# Reading an antibody interface on a Caulobacter plasmid stabilization protein

The surface this antibody Fv covers on a Caulobacter plasmid stabilization protein spans a helical patch of oily and charged side chains, a pair of prolines and an arginine-bearing loop.

Target sequence: MRRIRFSRRAKLDLIGIGDWIAKDRPCAARRFVEALVERTAGLSDNPELGPARPIYGAGIRGLSFPPYIILYRFSDLDVFIERVIHGARLPKNIR

Starting design: VH: QVQLQESGPGLVAPSQSLSITCTVSGFSLTDYDINWVRQPPGKGLEWLGMIWSDGDTDYNSALKSRLSISKDNSKSQVFLKMNSLHTDDTARYYCARDDFGAMGYWGQGTTLTVSS VL: DIVLTQSPASLSASVGETVTITCRASGNIEDFLAWYQQKQGKSPQLLVYSASTLRDGVPSRFSGSGSGTQYSLKINSLQPEDFGSYYCQHYLYIPFTFGGGTKLEIK

In silico complex, binder last:
């Protein structure tokens, strides 16, 4: 089982997502961020669950959590969550 | 108490330009994205474009050459401008705020009629 | 551009029946799908986002399902207030697009 690790930028991404939702719907914001983090836990056993996204770098994969895509890479021991970005900001041809 | 309200000219002649204002309250435009959607009479919904919270814009590819979306964060207003109007642009025009990426809050819409 | 094809285009059903509306995407939209209800003369209202997440305040008789290119909205035990038009919409890549709509008439 691989350990899930969040980059500094991914942590800032999550804080930003939570802060924006919490201004309007604080309980929903907590539930949304918790569900997002829970989705990443599945990568511990199945690190290839998200499709490859090589335009963001060699070995980068993306796991969907609408409206966001979770960009990550992995090694034998770890899954590294690099970014959490809005899907509509991705170039169309990356799919 | 999230509210959006569209206001526009109602009736415009062909070849002229449209300007519709979406006035929002209950939230800040620096925090949320605004979409524009139109609906011709008796027809379905058509996405026109959006302005992101940071001010970037994206447009329906078929209409991109004629559309411009801008905002004034301090006035809580978003603007839709469309040039070179045709009678086919007759529709009800809506602005809508995101809610977890989908459009969760809609204005009542304002009707534009393009007619001589 | 992703094209969304809804079926059926129109549907008549009785109060108490269960109906299903489908939305087929021309490419994988990865659960970036929303369902809207529009009653005549009114603005659309969001029912479901993320393919299957019911918006707060929407009755539990509504449910969304599907993945990849095929999605469904199910309405159990139809009520008189459920008549109107239903639209699917994807929000994965620019441009966002709507399905052609399904008109639900209650007898």

Structures and outcomes here are all computed, with each effect read from comparing modelled interfaces. Binder residues carry H: or L: for the heavy or light chain, numbered sequentially along each; target residues have no prefix. Each variant is made from the baseline, the best design so far.

## 1. L:Asp31 and L:Tyr91

Should glycines in place of L:Asp31 and L:Tyr91 go into affinity maturation? No, they are predicted to undermine binding severely.

In the baseline, the CDR-L3 tyrosine rests against Pro66 and Pro67, while the CDR-L1 aspartate only grazes Pro66. The variant has no reliable pose. Aromatic rings suit proline surfaces, and glycine offers nothing comparable.

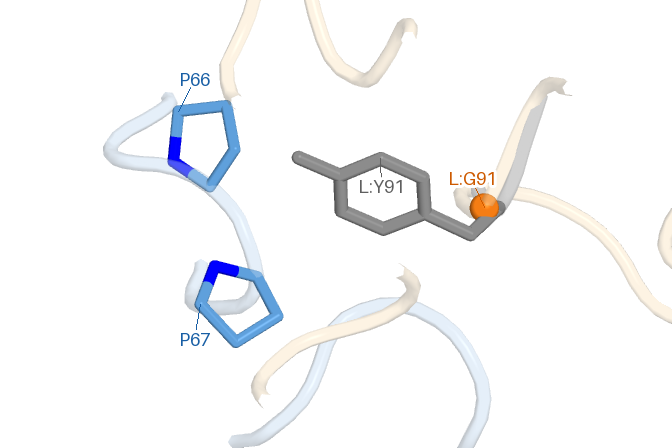
Glycine in place of L:Tyr91 near Pro66 and Pro67, overlaid on the baseline pose, with the old side chain gray, the new orange and the target blue. The close-ups each come from a single predicted structure, whose polar contacts are dashed; the description keeps to bonds found in a majority of the models.

## 2. L:Asp31 and L:Phe32

Is it true that asparagine in place of L:Asp31, with valine in place of L:Phe32, would impair recognition? Yes, predicted recognition suffers badly.

The phenylalanine spreads across Ser64, Pro66, Pro67 and Ile69. Valine is probably too short to cover them, though the paired substitutions and an uncertain pose leave the cause open.

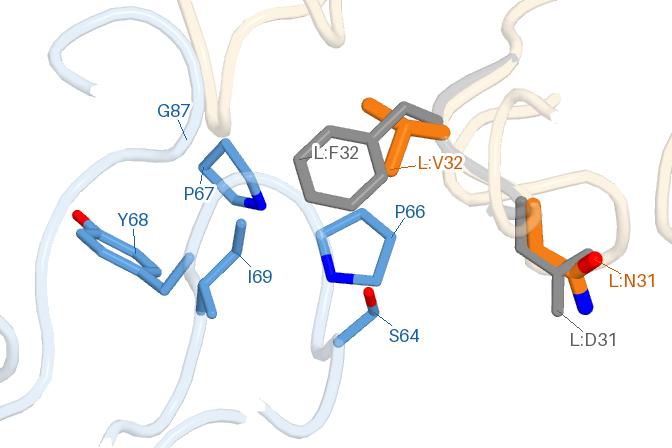
Asparagine at L:31 and valine at L:32, overlaid on the baseline pose near Ser64, Pro66, Pro67 and Ile69.

## 3. L:Ile94

Would threonine in place of L:Ile94 change how the antibody binds? Yes, it is expected to bind far more weakly.

This CDR-L3 isoleucine lies against Ala88. Threonine is smaller and more polar, but one modest contact hardly explains why the variant finds no convincing pose.

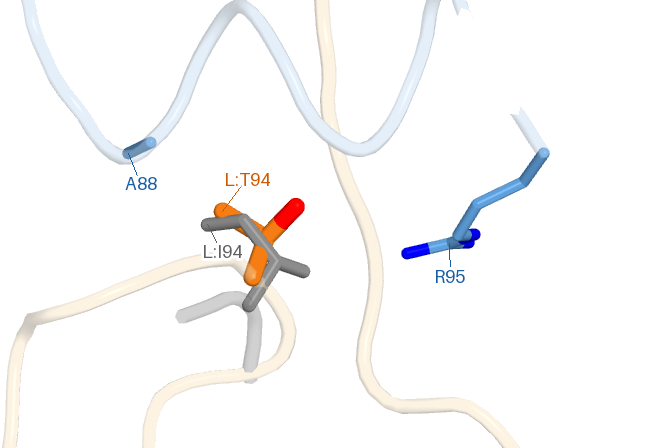
Threonine in place of L:Ile94, with Ala88 and Arg95.

## 4. H:Phe100 and L:Leu92

Is arginine in place of H:Phe100, with isoleucine in place of L:Leu92, an improvement or a regression? A large regression in predicted binding.

The CDR-H3 phenylalanine nestles against the target's Ile21, Arg25 and Phe32; the leucine only skims Ile69, Gly87 and Ala88. No dependable pose emerges. A positive charge on an oily patch beside Arg25 is the likelier culprit.

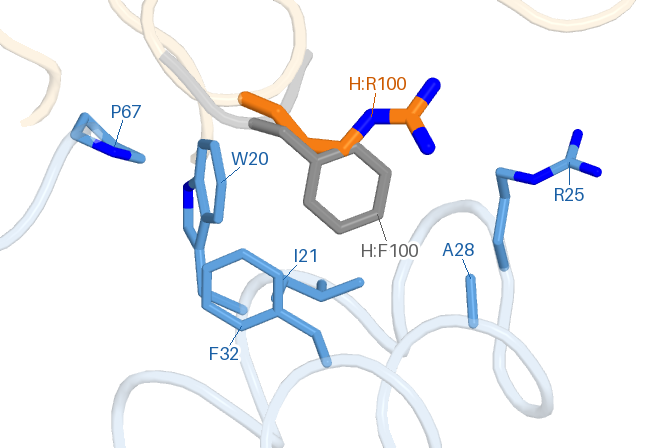
Arginine in place of H:Phe100, near the target's Ile21, Arg25 and Phe32.

## 5. H:Asp58 and H:Tyr105

Would a variant with glutamine in place of H:Asp58 and isoleucine in place of H:Tyr105 beat the baseline? Most likely, yes: predicted binding improves, and it becomes the baseline.

The CDR-H2 aspartate has no lasting contact, whereas the longer glutamine hydrogen-bonds to the Ala88 backbone. The isoleucine gives up the tyrosine's faint touch on Arg25. Elsewhere, H:Asp56 bonds to Asn93, H:Asp31 and H:Asp98 engage Trp20, and L:Ile94 leaves Ala88. Neither substitution can claim the gain alone.

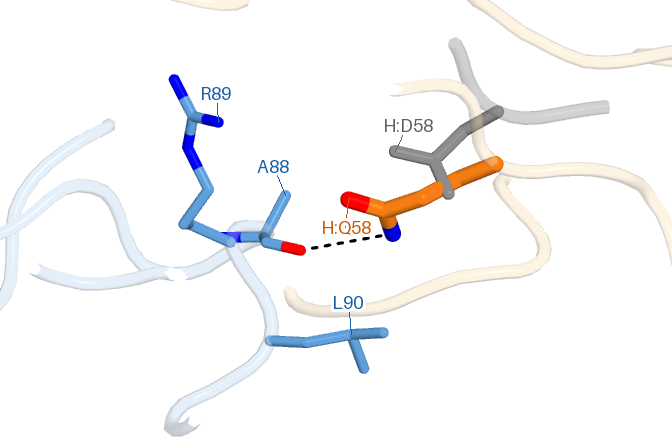
Glutamine in place of H:Asp58, beside Ala88, Arg89 and Leu90.

## 6. H:Asp56 and H:Phe100

Would you expect asparagine in place of H:Asp56, with leucine in place of H:Phe100, to loosen the hold? Yes, the modelled hold loosens sharply.

Leucine keeps the packing on Ile21 and Phe32. Neutral asparagine, however, loses the aspartate's salt bridge to Arg89 and hydrogen bond to Asn93, and H:Gln58 releases Ala88. That points toward CDR-H2.

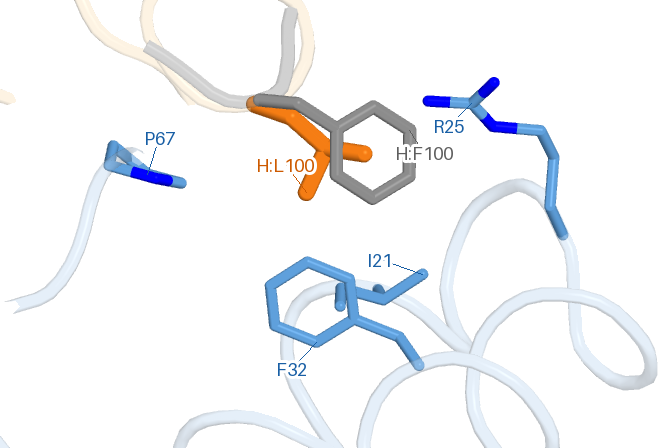
Leucine in place of H:Phe100, near the target's Ile21 and Phe32.

## 7. H:Asp56

Does tyrosine in place of H:Asp56 belong in affinity maturation? No, it seems to undermine predicted binding heavily.

A bulky, uncharged ring replaces the carboxylate that holds Arg89 and Asn93, and the pose becomes uncertain. As with asparagine, the missing charge may be responsible.

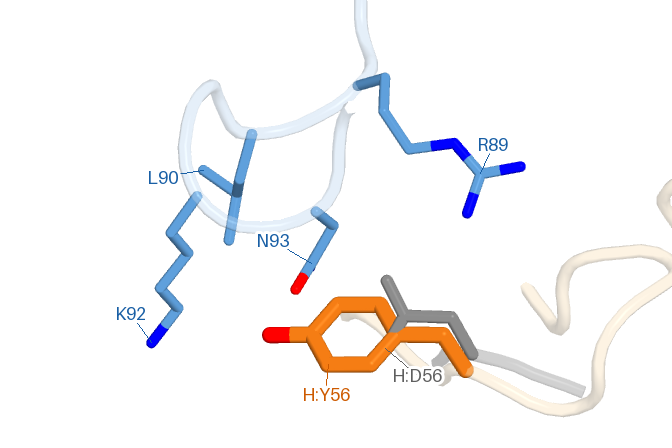
Tyrosine in place of H:Asp56, overlaid on the baseline pose near Arg89 and Asn93.

## 8. H:Arg97 and L:Ser50

Is it fair to say that leucine in place of H:Arg97, with asparagine in place of L:Ser50, would impair recognition? It is: computed recognition drops steeply.

The arginine, paired with Asp24 in the starting design, only brushes it in this baseline. The CDR-L2 serine sits against Pro66, where something larger might crowd. Without a trustworthy pose, either could be responsible.

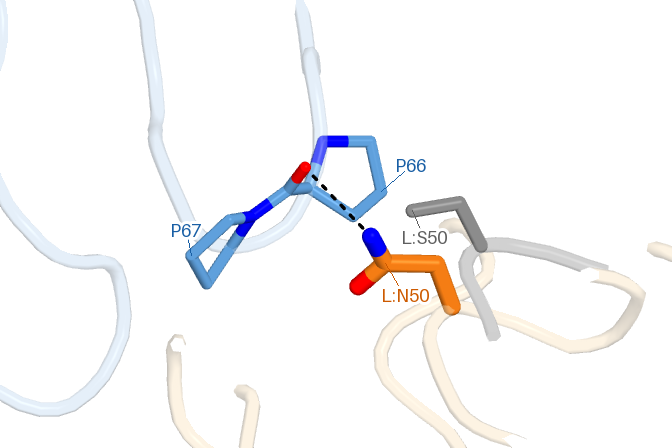
Asparagine in place of L:Ser50, beside Pro66 and Pro67.

## 9. H:Tyr32

Would serine in place of H:Tyr32 make the antibody bind differently? Yes, it is predicted to bind more strongly, and the serine is carried forward.

The CDR-H1 tyrosine leans on Trp20 and hydrogen-bonds to Asp24; serine only grazes Trp20. H:Asp31 also loses its backbone bond there, but H:Asp33 and H:Ser53 now pack against the tryptophan. Removing the ring may let these neighbors settle closer.

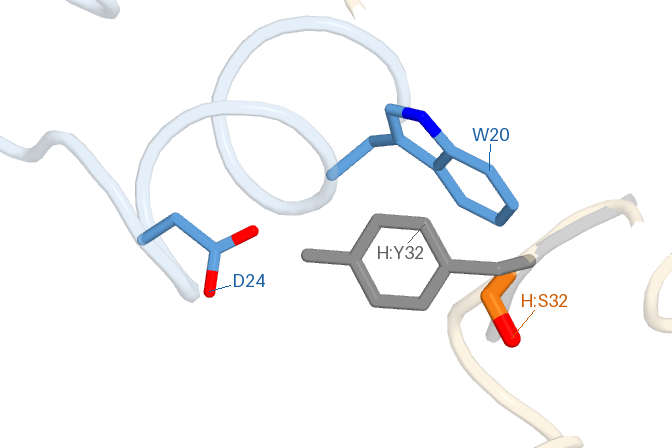
Serine in place of H:Tyr32, with Trp20 and Asp24.

## 10. L:Asp31

Is glycine in place of L:Asp31, on its own, a step forward or back? Neither; predicted binding is on par, and the baseline stays.

Both residues make only glancing contact with Pro66. Although the baseline has changed since variant 1, this suggests that losing L:Tyr91 did the damage there.

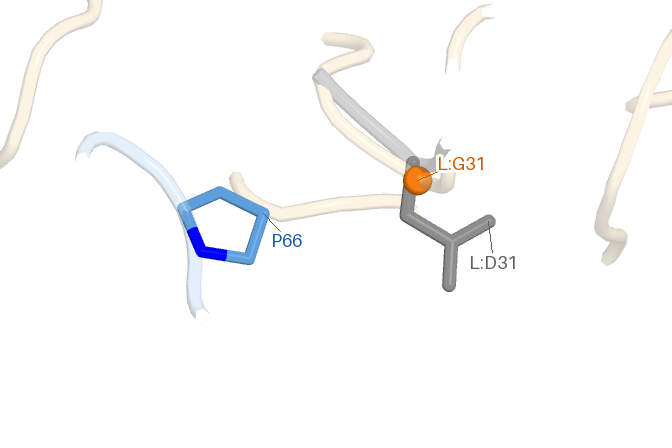
Glycine in place of L:Asp31, near Pro66.

## 11. H:Asp99 and L:Ser50

If built, would threonine in place of H:Asp99, with isoleucine in place of L:Ser50, outdo the baseline? Probably not; it is predicted to fall far short.

Threonine cannot reproduce the aspartate's salt bridge to Arg25, and isoleucine adds bulk beside Pro66. The model settles on no clear pose. Enlarging L:Ser50 is shared with variant 8, which is suggestive but not proof.

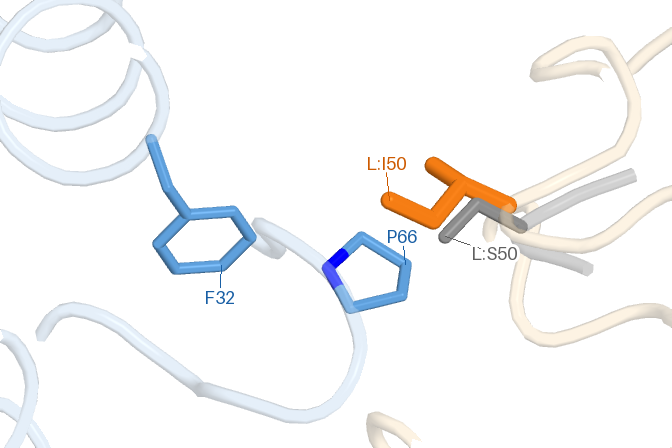
Isoleucine in place of L:Ser50, with the target's Phe32 and Pro66.

## 12. H:Asp54 and L:Glu30

Would glutamine in place of H:Asp54, with leucine in place of L:Glu30, loosen the grip? Yes, the predicted grip is much looser.

The aspartate pairs with Arg89, while the glutamate pairs with Arg53 and hydrogen-bonds to Ser64. Both replacements are neutral, and the pose is no longer well defined. Lost charge pairing is a plausible cause, though the two effects cannot be separated.

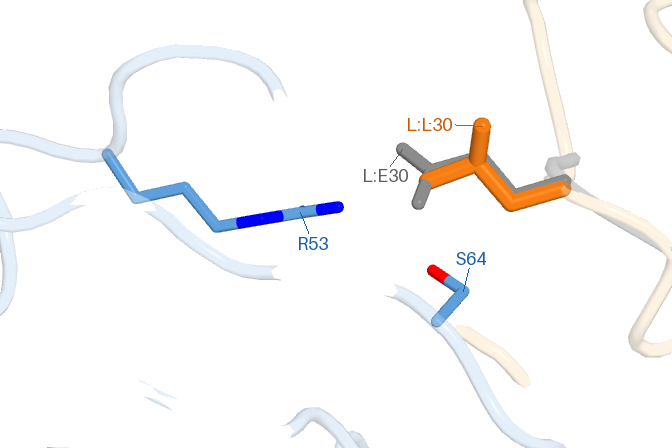
Leucine in place of L:Glu30, overlaid on the baseline pose near Arg53 and Ser64.

## 13. H:Asp98 and H:Phe100

Should serine in place of H:Asp98 and methionine in place of H:Phe100 go into affinity maturation? Yes, they boost predicted binding greatly, and both join the baseline.

Serine drops the aspartate's hydrogen bond to Trp20. Methionine keeps Ile21 and Phe32 but no longer packs against Arg25. Meanwhile, H:Arg97 escapes the like charge of Arg25, H:Asp56 packs against Asn93, and H:Gln58 against Leu90. A more pliable CDR-H3 may seat the whole antibody better, but the credit belongs to the pair.

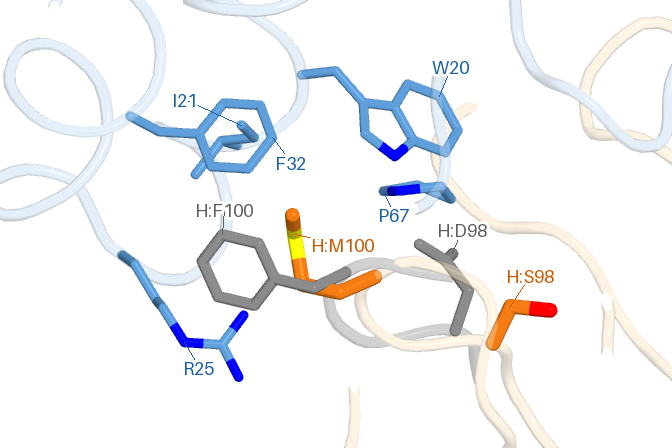
Serine at H:98 and methionine at H:100, near the target's Trp20, Ile21, Arg25 and Phe32.

## 14. H:Gln58 and H:Met100

Is it true that aspartate in place of H:Gln58, with phenylalanine in place of H:Met100, would impair recognition? True, and the predicted loss is large.

Both substitutions restore starting residues. Phenylalanine covers Ile21 and Phe32 as methionine does, but aspartate loses the glutamine's backbone bonds to Ala88 and Leu90 and its packing on Leu90. H:Asp56 also leaves Asn93. New light-chain contacts with Arg31, Pro66 and Ala88 apparently cannot compensate.

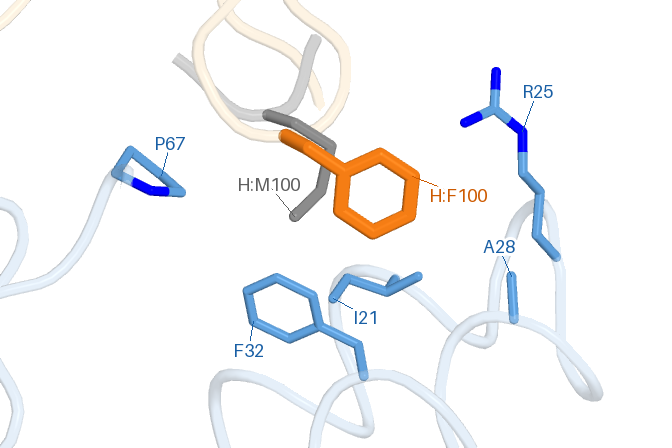
Phenylalanine in place of H:Met100, near the target's Ile21 and Phe32.

## 15. H:Asp99

Would glutamate in place of H:Asp99 alter binding? No, predicted binding is essentially the same, so the aspartate stays.

The longer side chain keeps the charge but loses the salt bridge to Arg25. That bridge therefore looks dispensable, and its loss alone is unlikely to explain variant 11.

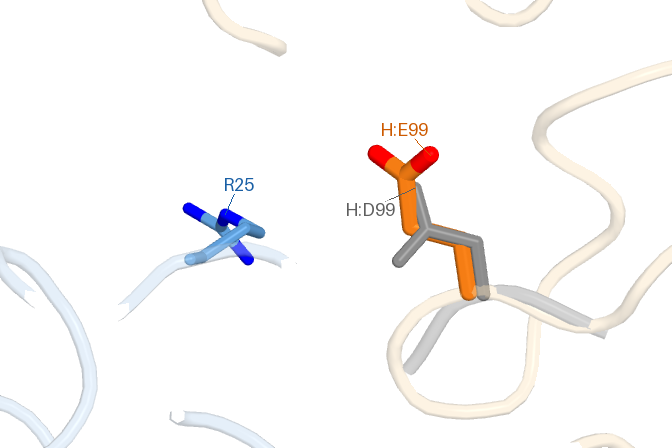
Glutamate in place of H:Asp99, near Arg25.

## 16. H:Asp56

Is glutamine in place of H:Asp56 an improvement or a regression? A regression in predicted binding.

Glutamine only brushes Arg89 and loses Asn93, while H:Gln58 stops packing against Leu90. Every neutral replacement tried here accompanies a decline, suggesting that the site wants aspartate's charge.

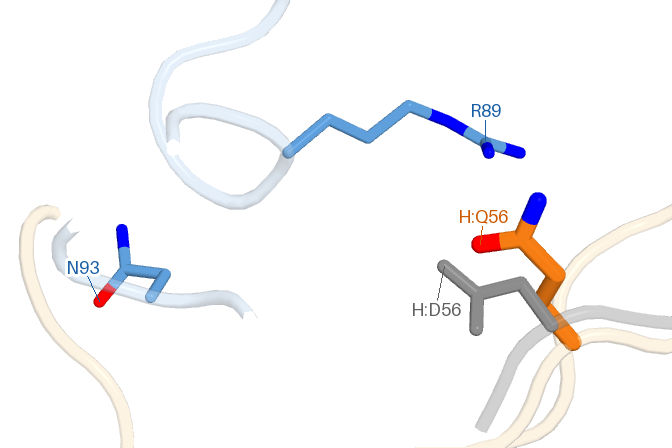
Glutamine in place of H:Asp56, with Arg89 and Asn93.

## What this target wants

The best design is variant 13, predicted to bind far better than the start, with a confidently modelled interface. It carries H:Ser32, H:Gln58, H:Ser98, H:Met100 and H:Ile105, with the light chain unchanged.

Its sequence: VH: QVQLQESGPGLVAPSQSLSITCTVSGFSLTDSDINWVRQPPGKGLEWLGMIWSDGDTQYNSALKSRLSISKDNSKSQVFLKMNSLHTDDTARYYCARSDMGAMGIWGQGTTLTVSS VL: DIVLTQSPASLSASVGETVTITCRASGNIEDFLAWYQQKQGKSPQLLVYSASTLRDGVPSRFSGSGSGTQYSLKINSLQPEDFGSYYCQHYLYIPFTFGGGTKLEIK

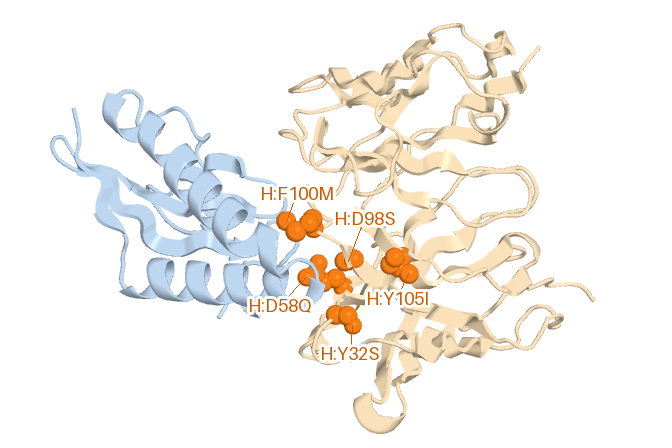
The final complex, with the target pale blue, the binder pale orange and the changed side chains as orange spheres.

The predictions favor a CDR-H2 that grips the Arg89 loop, with aspartates at H:54 and H:56, glutamine at H:58 reaching the backbone, and H:Trp52 packed alongside. On the helical patch, they favor a small residue at H:32 beside Trp20, and flexible, nonpolar methionine at H:100 paired with serine at H:98. In the light chain, they favor aromatics at L:32 and L:91 over the prolines, and an acid at L:30 facing Arg53.

L:31 tolerates glycine and H:99 tolerates glutamate. The clearest changes to avoid are neutralizing H:Asp56 and putting threonine at L:94. Arginine at H:100, larger residues at L:50 and losing H:Arg97 also look risky, though that evidence, like the case for H:54, L:30 and L:32, comes only from paired substitutions.